Nanobody substitutions against a DUF4431 domain

The target, a DUF4431 domain-containing protein from Oxalobacteraceae, poses a problem of mixed chemistry. Its site combines strands and loops in which aromatic rings lie among acidic side chains, histidines and exposed backbone. A binder has to cover the nonpolar surfaces while leaving the polar groups either a partner or access to water.

Target sequence: MRTVLKIASIALCSFSYMTVNAACLKYEPEEVTLAGKLHRETFPGSPNFESVADGDERETGFYLTLAQPICTQADSGSDRQAHESVREVQLVLSKEQYASLRPQLGQQLKLRGQLFSSFTGHHHADVLLRVDP

Starting nanobody: EVQLVESGGGLVQPGGSLRLSCAASGFTFRYYYMSWVRQAPGKGLEWIGRISRGGSTKYNPSLKSLVTISRDNSKNTLYLQMNSLRAEDTATYYCARERPGSYDPGLSSLAYWGQGTTVTVSS

All effects on binding described here come from computed structures, and neither structures nor outcomes are laboratory measurements. Residues are numbered sequentially along each chain, without an antibody numbering scheme. Each candidate is made from the best design so far, called the template, and compared with it.

1. Q: Is S56Y, in CDR2, expected to increase the binder's affinity for the target? A: No, a large decrease is expected. The serine rests against target V86 and hydrogen-bonds to the backbone of target R87. With tyrosine, the binder cannot be placed reliably, so its contacts are unknown. A plausible reading is that the ring is too bulky for a position so near the target's main chain. The starting design remains the template.

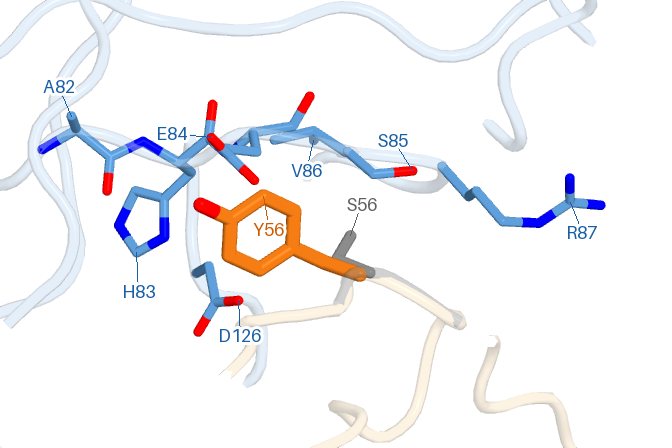
S56Y laid onto the template's pose near target V86 and R87, with the old side chain gray, the new one orange and target residues blue. In every panel, a dashed line is a polar contact in that particular model; the text counts only contacts that most of the models share.

2. Q: Could R53K, in CDR2, strengthen binding? A: Yes, stronger binding is predicted. Both side chains lie against target F43 and H124, but arginine hydrogen-bonds to the backbone of H124, whereas lysine bonds to its side chain. The positive charge is retained, so the gain may reflect a better fit of the compact amine beside the histidine ring. R53K is carried forward.

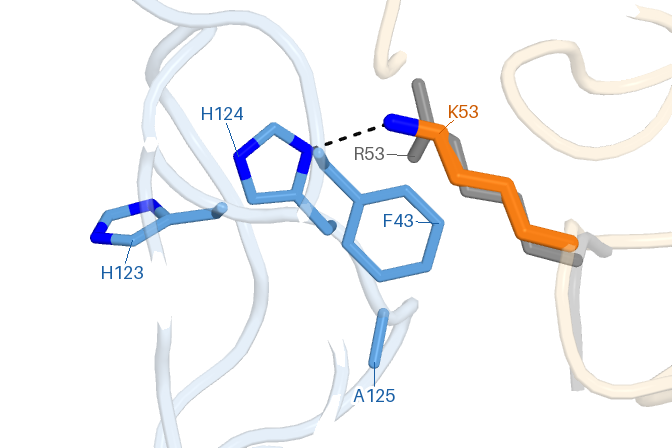
R53K beside target F43 and H124.

3. Q: What is the binding outcome of G54M, in CDR2? A: Predicted binding improves. Glycine only grazes target R87 and E88, while methionine reaches across target E41, F43, Y63 and E88. Binder Y31 also gains contact with target S51. The flexible, nonpolar side chain probably fills vacant space between the aromatic rings and the carbon stems of the glutamates. G54M joins the template.

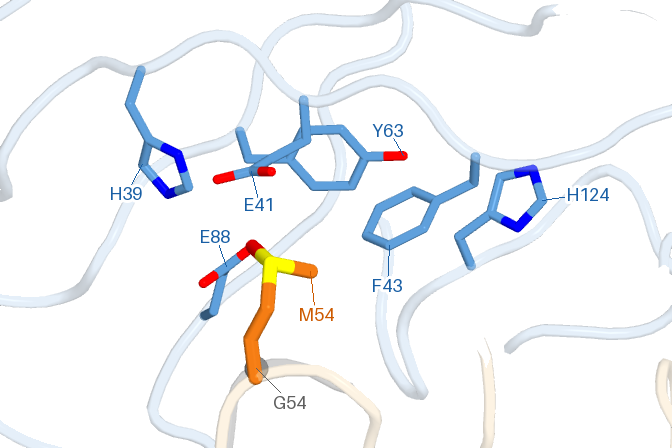
G54M among target E41, F43, Y63 and E88.

4. Q: Is Y59H, in CDR2, expected to raise affinity? A: No, little change is expected. Tyrosine makes only marginal contact with target E84, whereas histidine hydrogen-bonds to it through both backbone and side chain. These bonds may do no more than replace those the glutamate makes with water. The template keeps tyrosine.

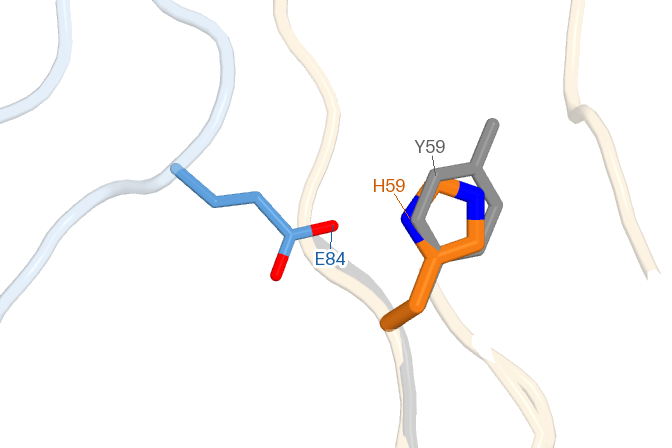
Y59H next to target E84.

5. Q: Could T57L, in CDR2, boost binding? A: No, modelled binding stays about level. Binder position 57 pairs with target S85 through a hydrogen bond between backbones, which either residue can supply. A salt bridge appears between binder R50 and target D126, with no evident benefit. The template is unchanged.

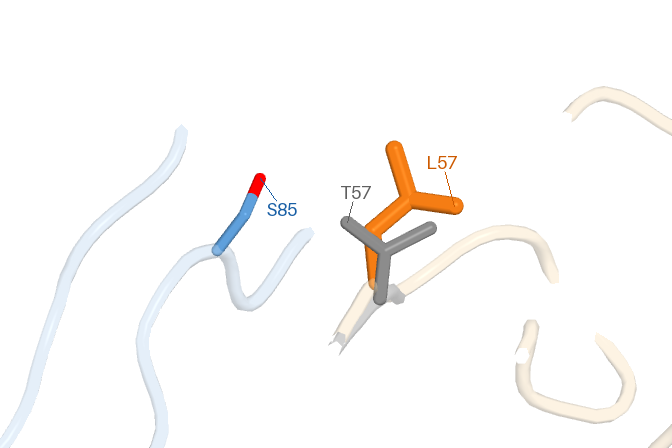
T57L alongside target S85.

6. Q: How does binding respond to M54H? A: It is predicted to be greatly impaired. Histidine keeps contact with target F43, Y63 and E88, trades E41 for A125, and hydrogen-bonds to E88 and the H124 backbone. Elsewhere, binder R50 forms a salt bridge with target D126, and binder Y31 loses target S51. The contacts alone do not explain so large a drop, though burying a rigid, polar ring may cost more than its bonds repay. Methionine stays.

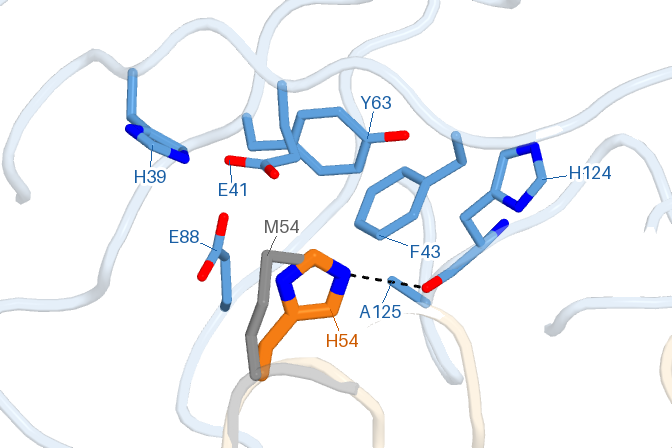
M54H among target F43, Y63, E88, H124 and A125.

7. Q: Is Y31V, in CDR1, expected to increase affinity? A: No, a steep decrease is expected. Tyrosine spans target F43, P44 and S51, while valine touches F43 and P44 but no longer reaches S51. Nonpolar character alone seems insufficient here, probably because a short, branched side chain covers less surface than a broad ring. The template retains Y31.

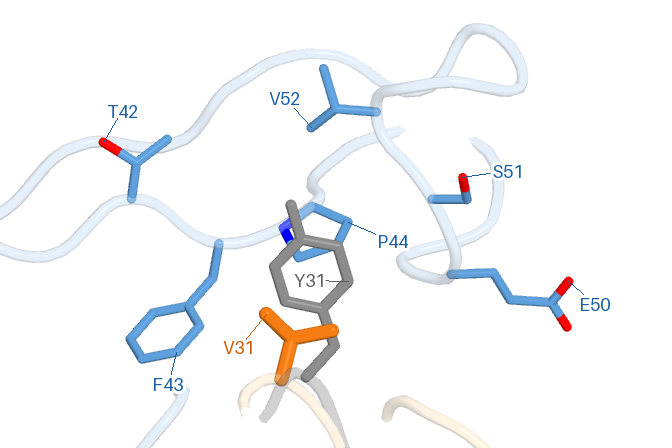
Y31V near target F43, P44 and S51.

8. Q: Could K53P/M54G/T57L/Y103R, spanning CDR2 and CDR3, tighten binding? A: No, far weaker binding is predicted, and no dependable binding geometry emerges. The substitutions remove the lysine that bonds to target H124, the methionine that covers target F43 and Y63, and the tyrosine that lies on target F119 and T120. Proline may also distort CDR2. M54G undoes an earlier gain and T57L is neutral alone, but the loss cannot be assigned to any one change. The template stands.

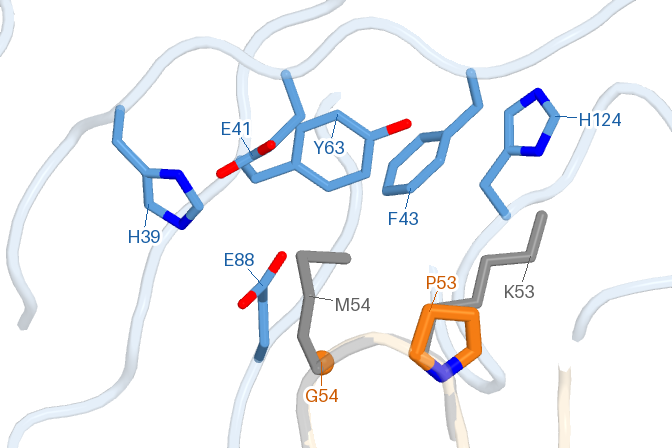
M54G and K53P laid onto the template's pose near target F43, Y63, E88 and H124.

9. Q: What is the binding outcome of T57L/K58N/Y59H/G101Q, spanning CDR2 and CDR3? A: Computed binding improves. Binder L57 keeps the backbone pairing with target S85. At position 58, lysine's salt bridge to target E84 and bond to the A82 backbone give way to asparagine's hydrogen bonds with target H83 and the E84 backbone. Binder H59 both touches and hydrogen-bonds to that glutamate. In CDR3, where glycine scarcely meets target G121, glutamine settles against target F49 and G121. Binder K53 loses its packing against target H124. Since T57L and Y59H are each neutral alone, the gain may come from K58N, G101Q or the combination. All four enter the template.

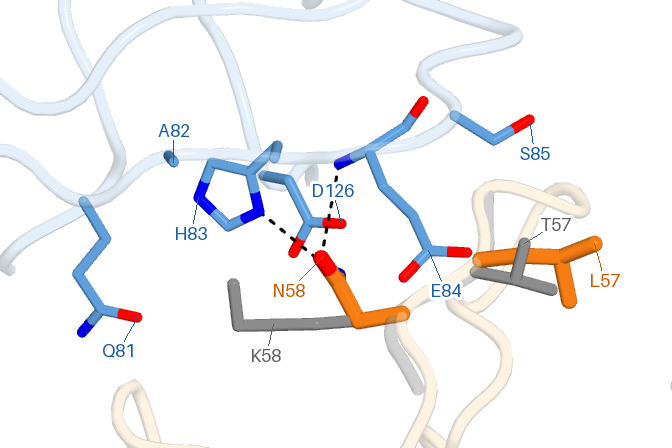
K58N and T57L along target A82, H83, E84 and S85.

10. Q: Is S52R, in CDR2, expected to raise affinity? A: No, a large fall is expected. Serine sits just within reach of target D126, and the arginine variant has no reliably modelled arrangement on the target. Although arginine could in principle pair with aspartate, there is probably too little room for it here. Serine is kept.

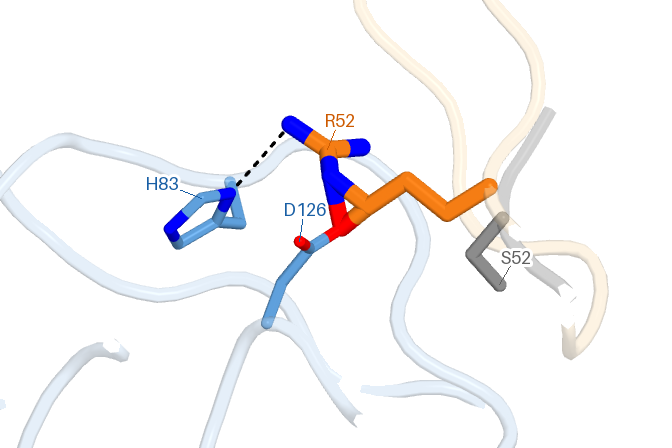
S52R near target H83 and D126.

11. Q: Could L57I strengthen binding? A: No, predicted binding holds roughly steady. The main-chain bond to target S85 persists, while binder Y32 loses its packing against target E50 at no apparent cost. Threonine, leucine and isoleucine behave alike here, as suits a contact made by the backbone. Leucine remains in the template.

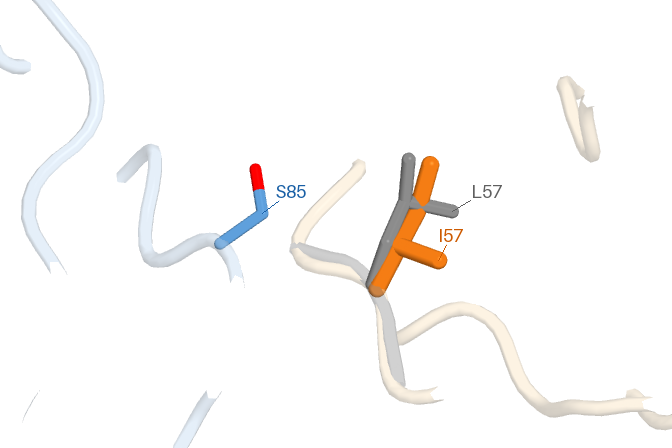
L57I alongside target S85.

12. Q: What does K53V do to binding? A: It severely impairs predicted binding. Valine still touches target F43 but cannot make lysine's hydrogen bond to target H124. Binder R30 also loses its bond to the backbone of target T42. Together with R53K, this suggests that the position needs reach and a well-placed polar tip. Lysine stays.

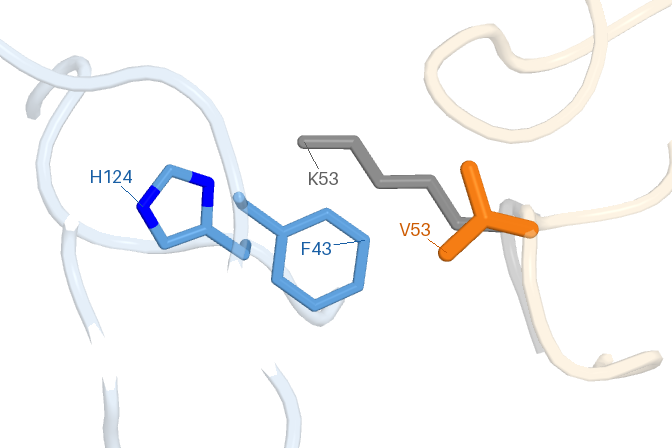
K53V beside target F43 and H124.

13. Q: Is Y31P/Y33L/L57Y/Y103L, involving all three CDRs, expected to increase affinity? A: No, a large decrease is expected. Proline at 31 keeps target P44 but gives up F43 and S51. Leucine at 33 makes no lasting contact, where tyrosine touches and hydrogen-bonds to target D126. Leucine at 103 retains only target S118 from tyrosine's hold on the S118 to G121 loop. Tyrosine at 57 keeps the backbone bond and adds packing against target E84 and S85. Elsewhere, binder R30 and K53 gain packing, but binder Y32 loses its bond to the target E50 backbone, and binder K64 its salt bridge to target E84. The loss of Y31 is a plausible contributor, given Y31V, though the effects are not separated. None of these substitutions is kept.

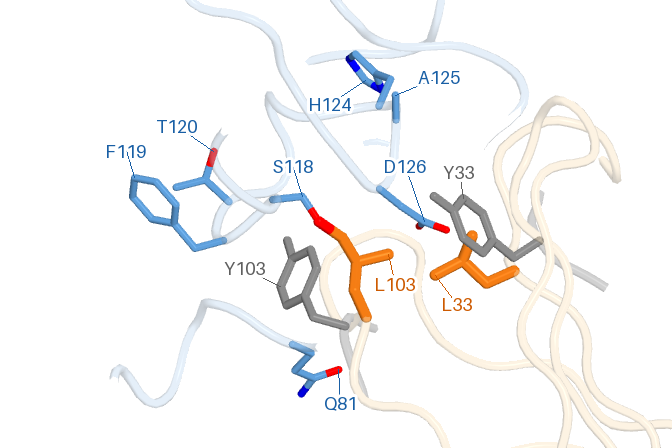
Y103L and Y33L with target S118, F119, T120 and D126.

14. Q: Could Y103V, in CDR3, boost binding? A: No, computed binding stays about level. Tyrosine lies along target S118, F119 and T120 and hydrogen-bonds to the backbone of T120 and G121, while valine touches only F119. The contacts do not explain this tolerance, which suggests that a well-connected residue can add little net stability. The template keeps tyrosine.

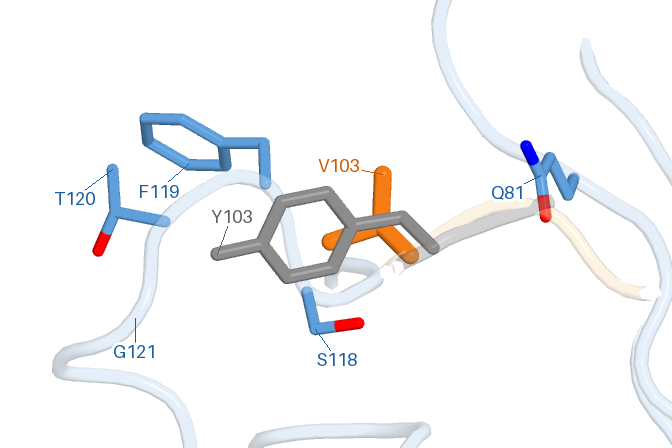
Y103V by target S118, F119, T120 and G121.

15. Q: What is the binding outcome of Y33W, in CDR1? A: Predicted binding is essentially unchanged. Tryptophan preserves the packing and side-chain hydrogen bond with target D126, loses the bond to its backbone, and extends onto target H124 and A125. Binder K53 also regains packing against target H124. Either aromatic hydrogen-bond donor appears to serve, with gains and losses perhaps cancelling. Y33 is retained.

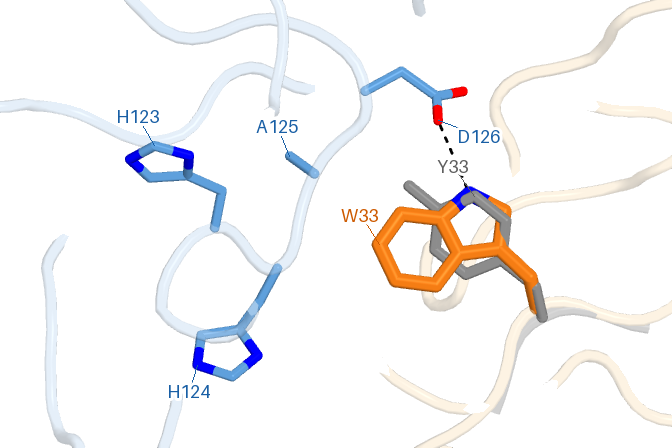
Y33W near target H124, A125 and D126.

16. Q: Is S56Y expected to raise affinity in the current template? A: No, a large decrease is again expected. Serine still contacts target V86 and bonds to the R87 backbone, and tyrosine again leaves the binder's placement uncertain. The same result after several neighbouring substitutions points to a local shortage of space. Serine stays.

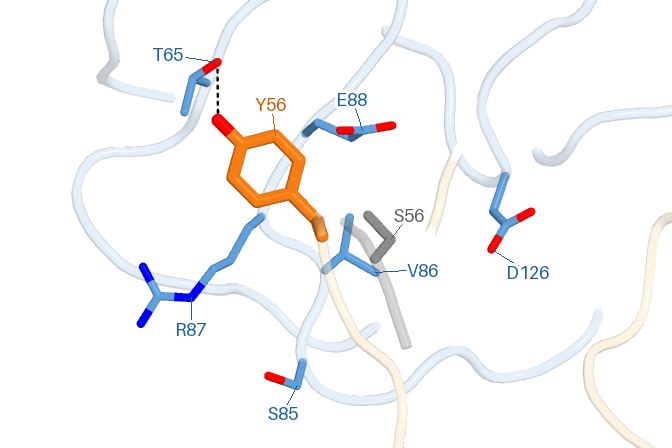
S56Y laid onto the template's pose near target S85, V86, R87 and E88.

17. Q: Could Q101N, in CDR3, tighten binding? A: No, binding is predicted to stay much the same. Both amides rest against target F49, and the shorter asparagine exchanges packing against target G121 for a hydrogen bond to its backbone. The two arrangements seem about equivalent, and the template keeps glutamine.

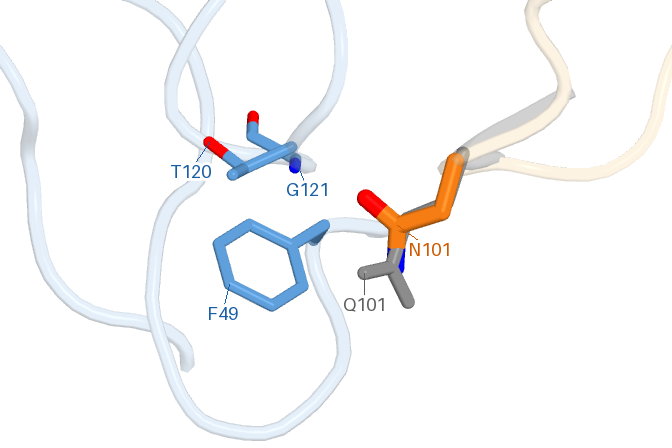
Q101N beside target F49 and G121.

The best design overall is candidate 9, which carries R53K/G54M/T57L/K58N/Y59H/G101Q. It is predicted to bind far better than the starting nanobody, and its interface is modelled with confidence.

Final sequence: EVQLVESGGGLVQPGGSLRLSCAASGFTFRYYYMSWVRQAPGKGLEWIGRISKMGSLNHNPSLKSLVTISRDNSKNTLYLQMNSLRAEDTATYYCARERPQSYDPGLSSLAYWGQGTTVTVSS

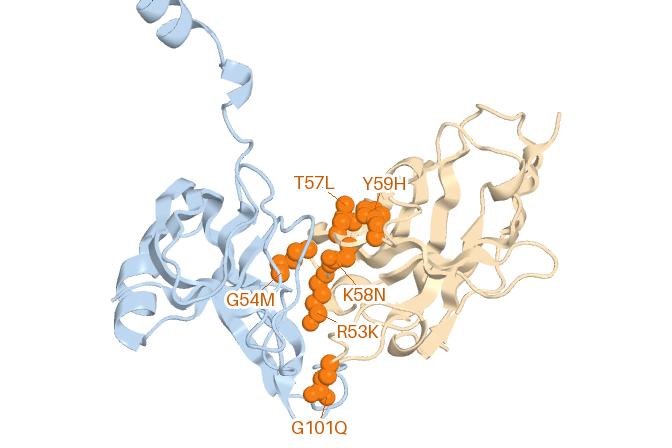
The whole final complex, with the target pale blue, the binder pale orange and the side chains that differ from the start as orange spheres.

The predictions favor a binder that surrounds target F43 with a broad aromatic ring at position 31, a lysine at 53 that also reaches target H124, and a flexible, nonpolar methionine at 54 that extends to target Y63 and E88. They favor keeping the small serines at binder positions 52 and 56, and an aromatic hydrogen-bond donor, tyrosine or tryptophan, at 33 facing target D126.

Along the target's H83 to S85 stretch, binder position 57 works through its backbone and accepts threonine, leucine or isoleucine. Polar N58 and H59 are favored as part of a set with L57 and Q101, and either amide serves at 101 against target F49. Binder position 103 tolerates valine despite tyrosine's extensive contacts.

The changes that the predictions disfavor are bulky residues at 52 or 56, valine at 31 or 53, and histidine at 54. Extra hydrogen bonds alone are a poor guide to predicted affinity at this site, where side-chain size and polarity apparently have to suit the surroundings first.